Substitutions in an antibody Fv against a UPF0033 domain-containing protein

The target, a UPF0033 domain-containing protein from Pseudomonadota, has the sequence: MSETVLDVRGLSCPLPVLKANRVLRDLPEGARLRVLATDRASVSDFQVFCRETGHALVSFADENGVFAFTIKRRAQG

The starting antibody Fv has the sequence: VH: EVQLVQSGAEVKKPGSSVKVSCKASGGNFRRSSFSWVRQAPGQGLEWMGAIVPIYNFANYAQKFQGRVTITADESTSTAYMELSSLRSEDTAVYYCAREKLYAGYFDYWGQGTLVTVSS VL: NFMLTQPHSVSESPGKTVTISCTRSSGKYVSFLAQWYQQRPGSAPTTVIYENKKRASGVPDRFSGSIDSSSNSASLTISGLKTEDEADYYCQSNDVYTVATIFGGGTKLTVL

The site is a largely helical surface. Target C13 and P14 lead into a helix that is nonpolar at L15, V17 and L18 and polar or charged at K19, N21, R22, R25 and D26, and a second helix supplies F49, E52 and T53. Antibody residues are labelled heavy or light and numbered sequentially along each chain; unlabelled residues belong to the target. All structures and effects are computed, and none is measured. Each mutant is made from and compared with the incumbent, the best design so far.

The mutant with Y to D at heavy position 102 and G to D at heavy position 104 has an estimated affinity far below that of the starting design. Heavy Y102 lies against V17, N21, F49, E52 and T53, while heavy G104 only grazes R25. The mutant cannot be placed reliably. Losing the ring and adding charge to the interface are both plausible causes.

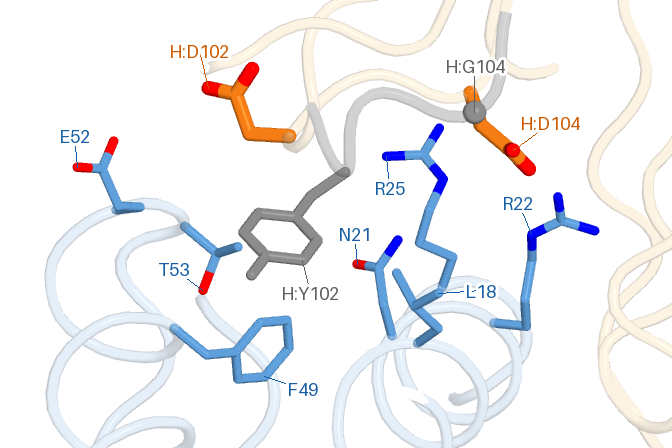
Y to D at heavy position 102 and G to D at heavy position 104 are overlaid on the earlier pose near N21, R25 and F49, with old side chains gray, new ones orange and target residues blue. Each close-up shows one of several predicted models, with close polar atoms joined by dashes; the discussion ignores those that don't recur across predictions.

With V to W at light position 99, predicted affinity rises above that of the incumbent. The valine touches only K19, whereas the tryptophan also reaches L18 and R22 and makes a backbone hydrogen bond to R22. Wider coverage of the helix may explain the gain, and this mutant becomes the incumbent.

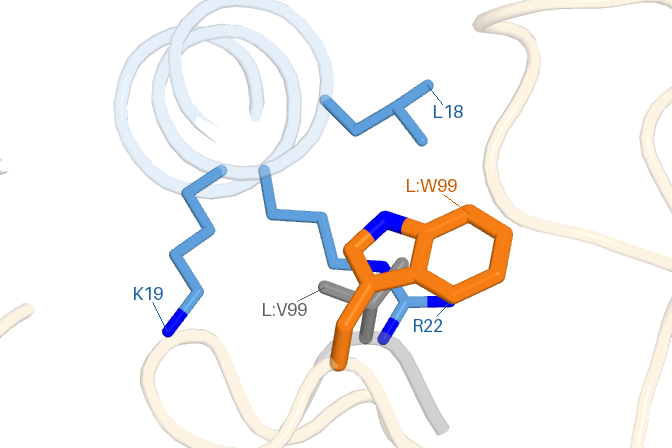
V to W at light position 99 is shown with L18, K19 and R22.

When G to L at heavy position 104 is combined with Y to V at light position 97, computed binding goes up. The glycine has no consistent contact, but the leucine rests on N21, R22 and R25, plausibly using the nonpolar stems of the arginines. Light position 97 keeps its backbone hydrogen bond to K19, and several other light-chain contacts shift. Neither substitution is tested alone, and both are carried forward.

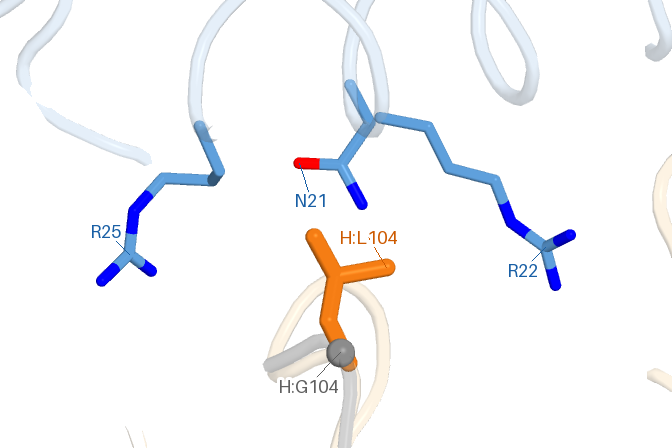
G to L at heavy position 104 is shown with N21, R22 and R25.

With F to Y at heavy position 57 and L to V at light position 33, the modelled complex seems much more loosely bound. Either ring covers P14, L15 and L18. The shorter light V33 scarcely reaches R25 and lacks the leucine's backbone hydrogen bond to D26, while light Y29 leaves T4, V23 and D26. The cost could come from this rearrangement or from a hydroxyl placed on a nonpolar patch.

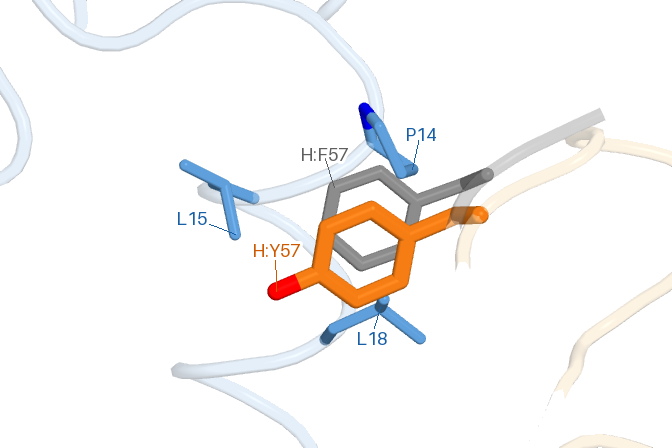
F to Y at heavy position 57 is shown with P14, L15 and L18.

For Y to M at heavy position 55, affinity is estimated to be far lower than that of the incumbent. The tyrosine sits against P14, and the methionine mutant has no dependable binding geometry. Aromatic rings stack well on proline, an interaction that a flexible side chain probably cannot replace.

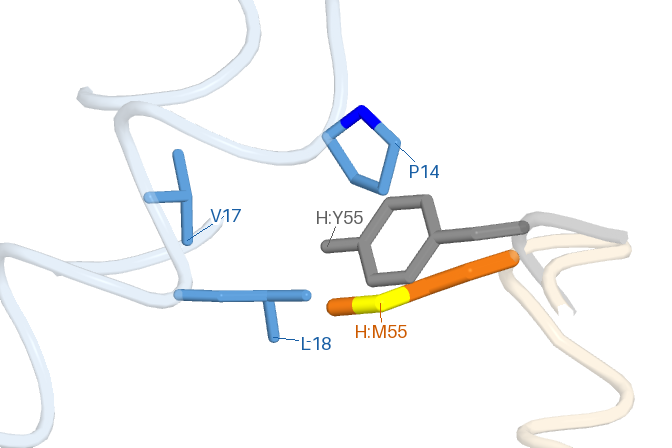
Y to M at heavy position 55 is shown with P14, V17 and L18.

After R to K at heavy position 31 and Y to N at heavy position 102, predicted affinity sinks far below that of the incumbent. Heavy R31 forms a salt bridge with E52, and heavy Y102 meets N21, F49 and T53. The mutant's placement is uncertain. Lysine preserves the charge whereas asparagine gives up the ring, which makes the latter the likelier, though unproven, cause.

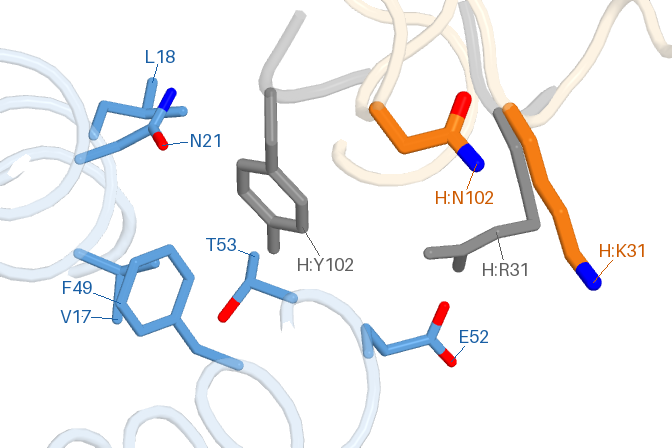
R to K at heavy position 31 and Y to N at heavy position 102 are overlaid on the earlier pose near N21, F49, E52 and T53.

With L to S at light position 33 and T to S at light position 98, computed binding goes up. Light S33 still touches R25, although the backbone hydrogen bond to D26 is gone, and light position 98 loses a marginal contact with K19. These contacts do not explain the gain. Both substitutions pass into the new incumbent.

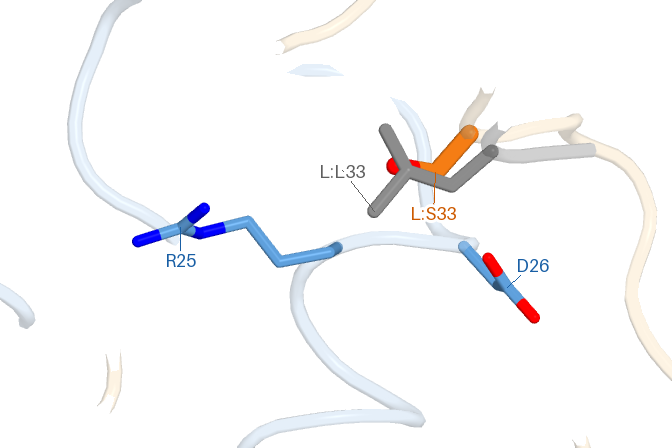
L to S at light position 33 is shown with R25 and D26.

With Y to H at heavy position 102, the modelled complex seems far more loosely bound. Histidine keeps the backbone hydrogen bonds to N21 and R25 and the packing against N21, F49 and T53, but no longer reaches V17. Light Y29 also loses T4 and L27. A smaller, more polar ring appears poorly suited to this partly hydrophobic surface between the helices.

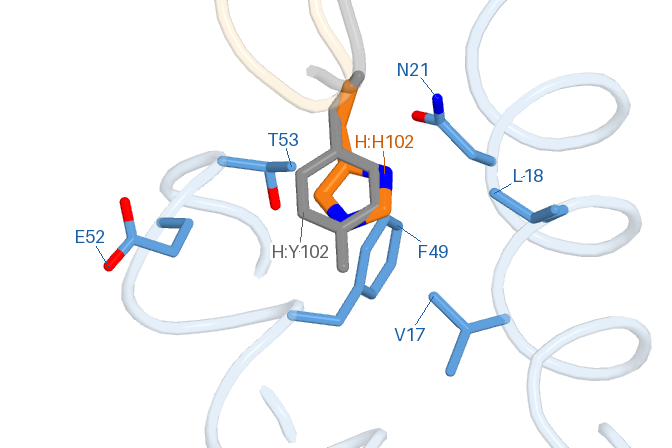
Y to H at heavy position 102 is shown with V17, N21, F49 and T53.

The mutant with F to I at heavy position 57 and Y to F at heavy position 102 has an estimated affinity far below that of the incumbent. No reliable arrangement emerges for the complex. One substitution removes the ring over P14, L15 and L18, while the other removes only a hydroxyl from the ring beside F49. The first is the larger chemical change, but this pair cannot apportion the loss.

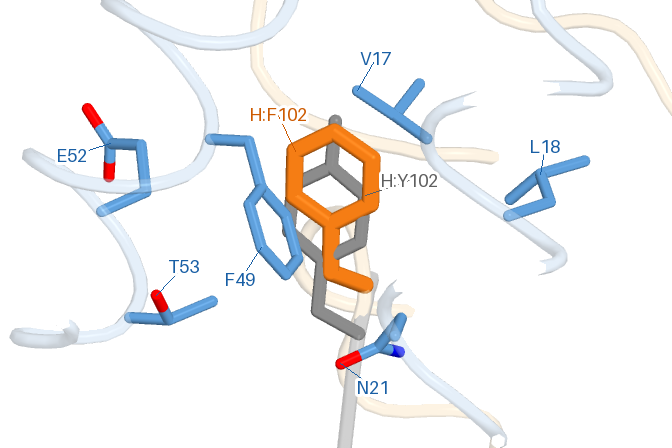
Y to F at heavy position 102 is shown with V17, N21, F49 and T53.

With Y to F at light position 29, predicted affinity falls far below that of the incumbent. The tyrosine spans T4, V23, D26 and L27, but the phenylalanine makes no lasting contact. Light S31 also loses its hold on D26 and L27, and light F32 now meets R73 and Q76. Removing the hydroxyl seems to change how the whole loop sits.

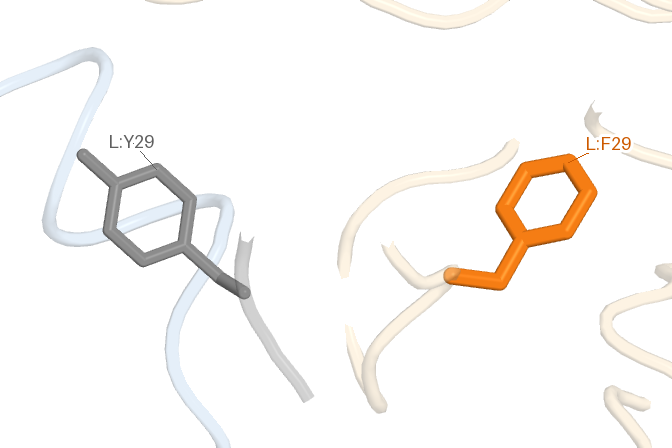
Y to F at light position 29 is shown with the earlier binder overlaid on the new pose and no target residue near enough to draw.

When Y to R at heavy position 55 accompanies N to H at light position 94, computed binding drops sharply. In the incumbent, heavy Y55 covers C13 and P14 and light N94 touches R22; the mutant's contacts cannot be assigned with confidence. The result fits a need for a ring beside P14, although the histidine may contribute.

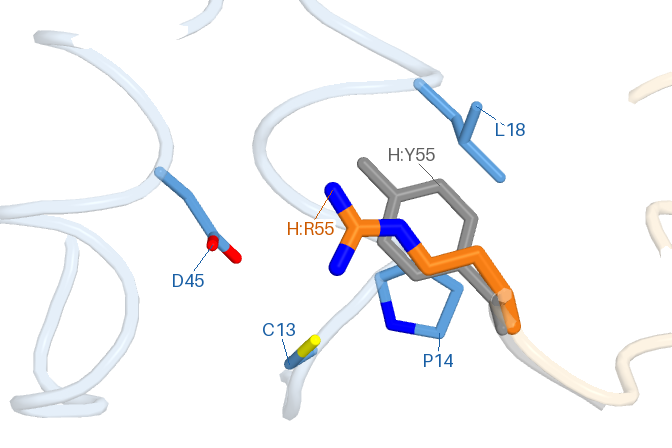
Y to R at heavy position 55 is shown with C13, P14, L18 and D45.

With Y to R at heavy position 102 and E to Y at light position 51, the complex is predicted to be far more loosely bound, and its geometry is uncertain. The pair removes both the ring between the target helices and the carboxylate that bridges to R25 and R74. It also makes the antibody more positive against an arginine-rich surface. Any of these could account for the loss.

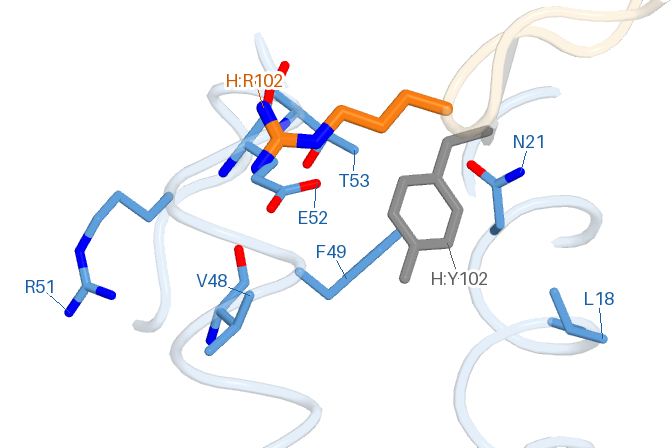
Y to R at heavy position 102 is overlaid on the earlier pose near N21, F49, E52 and T53.

For Y to F at heavy position 102 with K to R at light position 54, affinity is estimated to be close to that of the incumbent, which is retained. Phenylalanine keeps both backbone hydrogen bonds and most of the packing, exchanging V17 for E52. Light position 54 still holds a positive charge near R74. The hydroxyl of heavy Y102 thus looks dispensable, which points to isoleucine at heavy position 57 as the cause of the earlier loss.

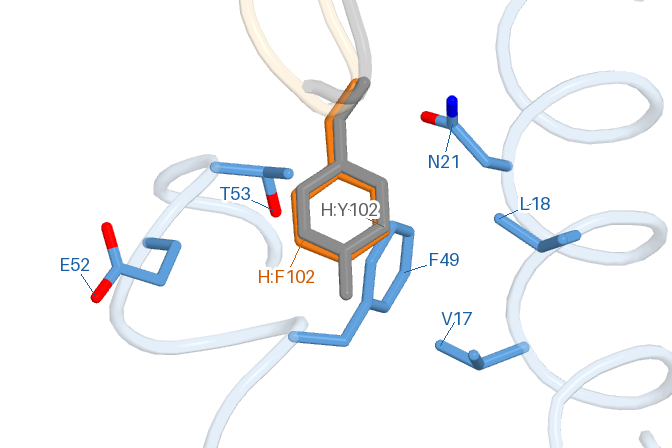
Y to F at heavy position 102 is shown with V17, N21, F49 and E52.

With Y to I at heavy position 102, predicted affinity sinks far below that of the incumbent. The mutant does not settle convincingly on the target. Hydrophobicity alone appears insufficient here, perhaps because a branched side chain cannot span V17, N21, F49 and T53 as the flat ring does.

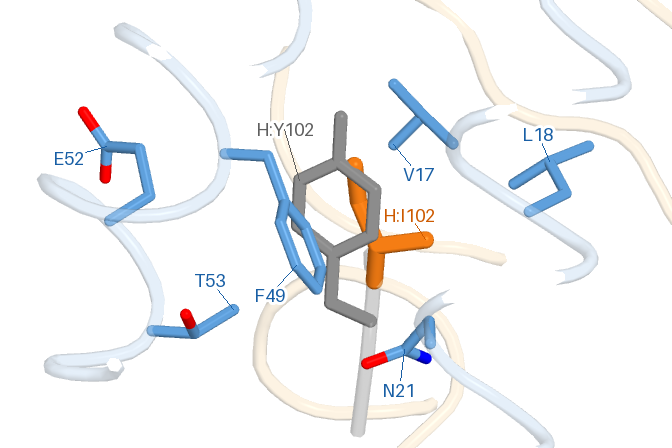
Y to I at heavy position 102 is shown with V17, N21, F49 and T53.

After Y to Q at light position 29, computed binding stays about level, and the incumbent stands. Glutamine gives up the tyrosine's broad packing and only brushes D26, while light S31 gains a hydrogen bond to the D26 backbone. Lost packing alone therefore cannot explain the phenylalanine result at this position. A polar tip, which tyrosine and glutamine share, may matter more.

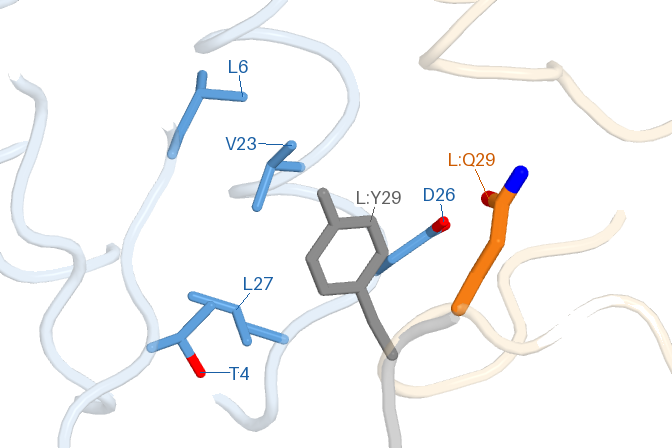
Y to Q at light position 29 is shown with T4, V23, D26 and L27.

With F to Y at heavy position 57 and S to R at light position 33, the modelled complex seems much more loosely bound. The ring again keeps P14, L15 and L18. Light R33 still touches R25 but brings its charge close to R73, and light S31 loses its packing on D26 and L27. Repulsion is plausible, yet both mutants containing heavy Y57 fare badly, so its hydroxyl remains suspect.

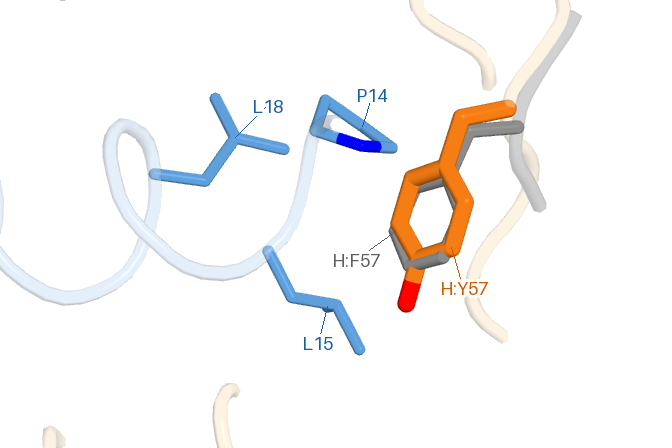
F to Y at heavy position 57 is shown beside P14, L15 and L18.

For W to V at light position 99, affinity is estimated to be higher than that of the incumbent, and the substitution is kept. Here the tryptophan touches L18 and R22, whereas the restored valine also reaches K19. Light R24 gains a salt bridge with D26, and light A100 loses a backbone hydrogen bond to R22. The reversal of the earlier preference suggests that the intervening substitutions, two of them in this loop, have changed what fits.

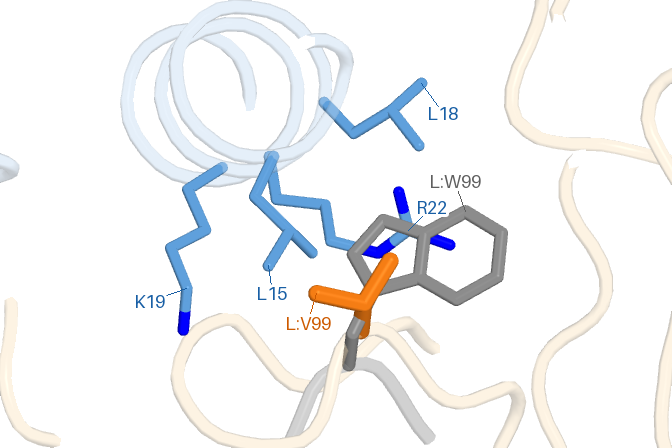
W to V at light position 99 is shown with L15, L18, K19 and R22.

With S to V at light position 31, predicted affinity falls below that of the incumbent. The backbone-to-backbone hydrogen bond with D26 survives, but packing moves from D26 and L27 to L27 and P28. A small polar side chain probably suits the end of this helix better, and serine is retained.

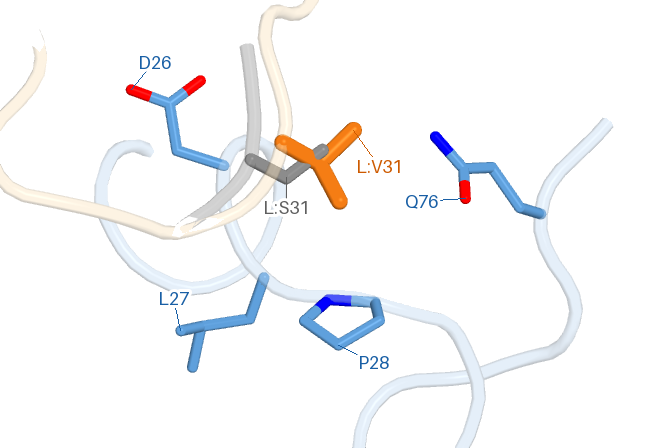
S to V at light position 31 is shown with D26, L27, P28 and Q76.

The best design overall has the sequence: VH: EVQLVQSGAEVKKPGSSVKVSCKASGGNFRRSSFSWVRQAPGQGLEWMGAIVPIYNFANYAQKFQGRVTITADESTSTAYMELSSLRSEDTAVYYCAREKLYALYFDYWGQGTLVTVSS VL: NFMLTQPHSVSESPGKTVTISCTRSSGKYVSFSAQWYQQRPGSAPTTVIYENKKRASGVPDRFSGSIDSSSNSASLTISGLKTEDEADYYCQSNDVVSVATIFGGGTKLTVL

It differs from the start by G to L at heavy position 104, L to S at light position 33, Y to V at light position 97 and T to S at light position 98, with light position 99 back at valine. Its predicted binding is far better than that of the start, and its interface is modelled with confidence.

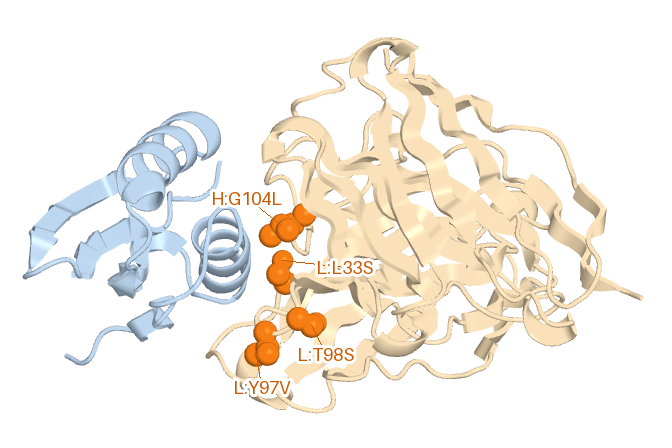
The final complex is shown with the target pale blue, the antibody pale orange and the side chains that differ from the start as orange spheres.

Against this target, the predictions favor aromatic side chains on the heavy chain: tyrosine at 55 against C13 and P14, phenylalanine at 57 over P14, L15 and L18, and tyrosine or probably phenylalanine at 102 between the helices. Position 102 has the firmest support, while 57 is varied only in pairs. Leucine at heavy 104 and serine at light 33, both against R25, belong to favored pairs. Heavy R31 offers a complementary charge to E52, light R24 to D26, and light E51 to R25 and R74, though none is tested alone.

On the light chain, the predictions also favor a polar-tipped residue at 29 and serine at 31 near D26, with a loop along L18, K19 and R22 whose preferred size at 99 depends on its surroundings. They disfavor small polar, charged or aliphatic side chains and histidine at heavy 102, loss of the ring at heavy 55, phenylalanine at light 29, valine at light 31 and, more tentatively, added positive charge near the target's arginines.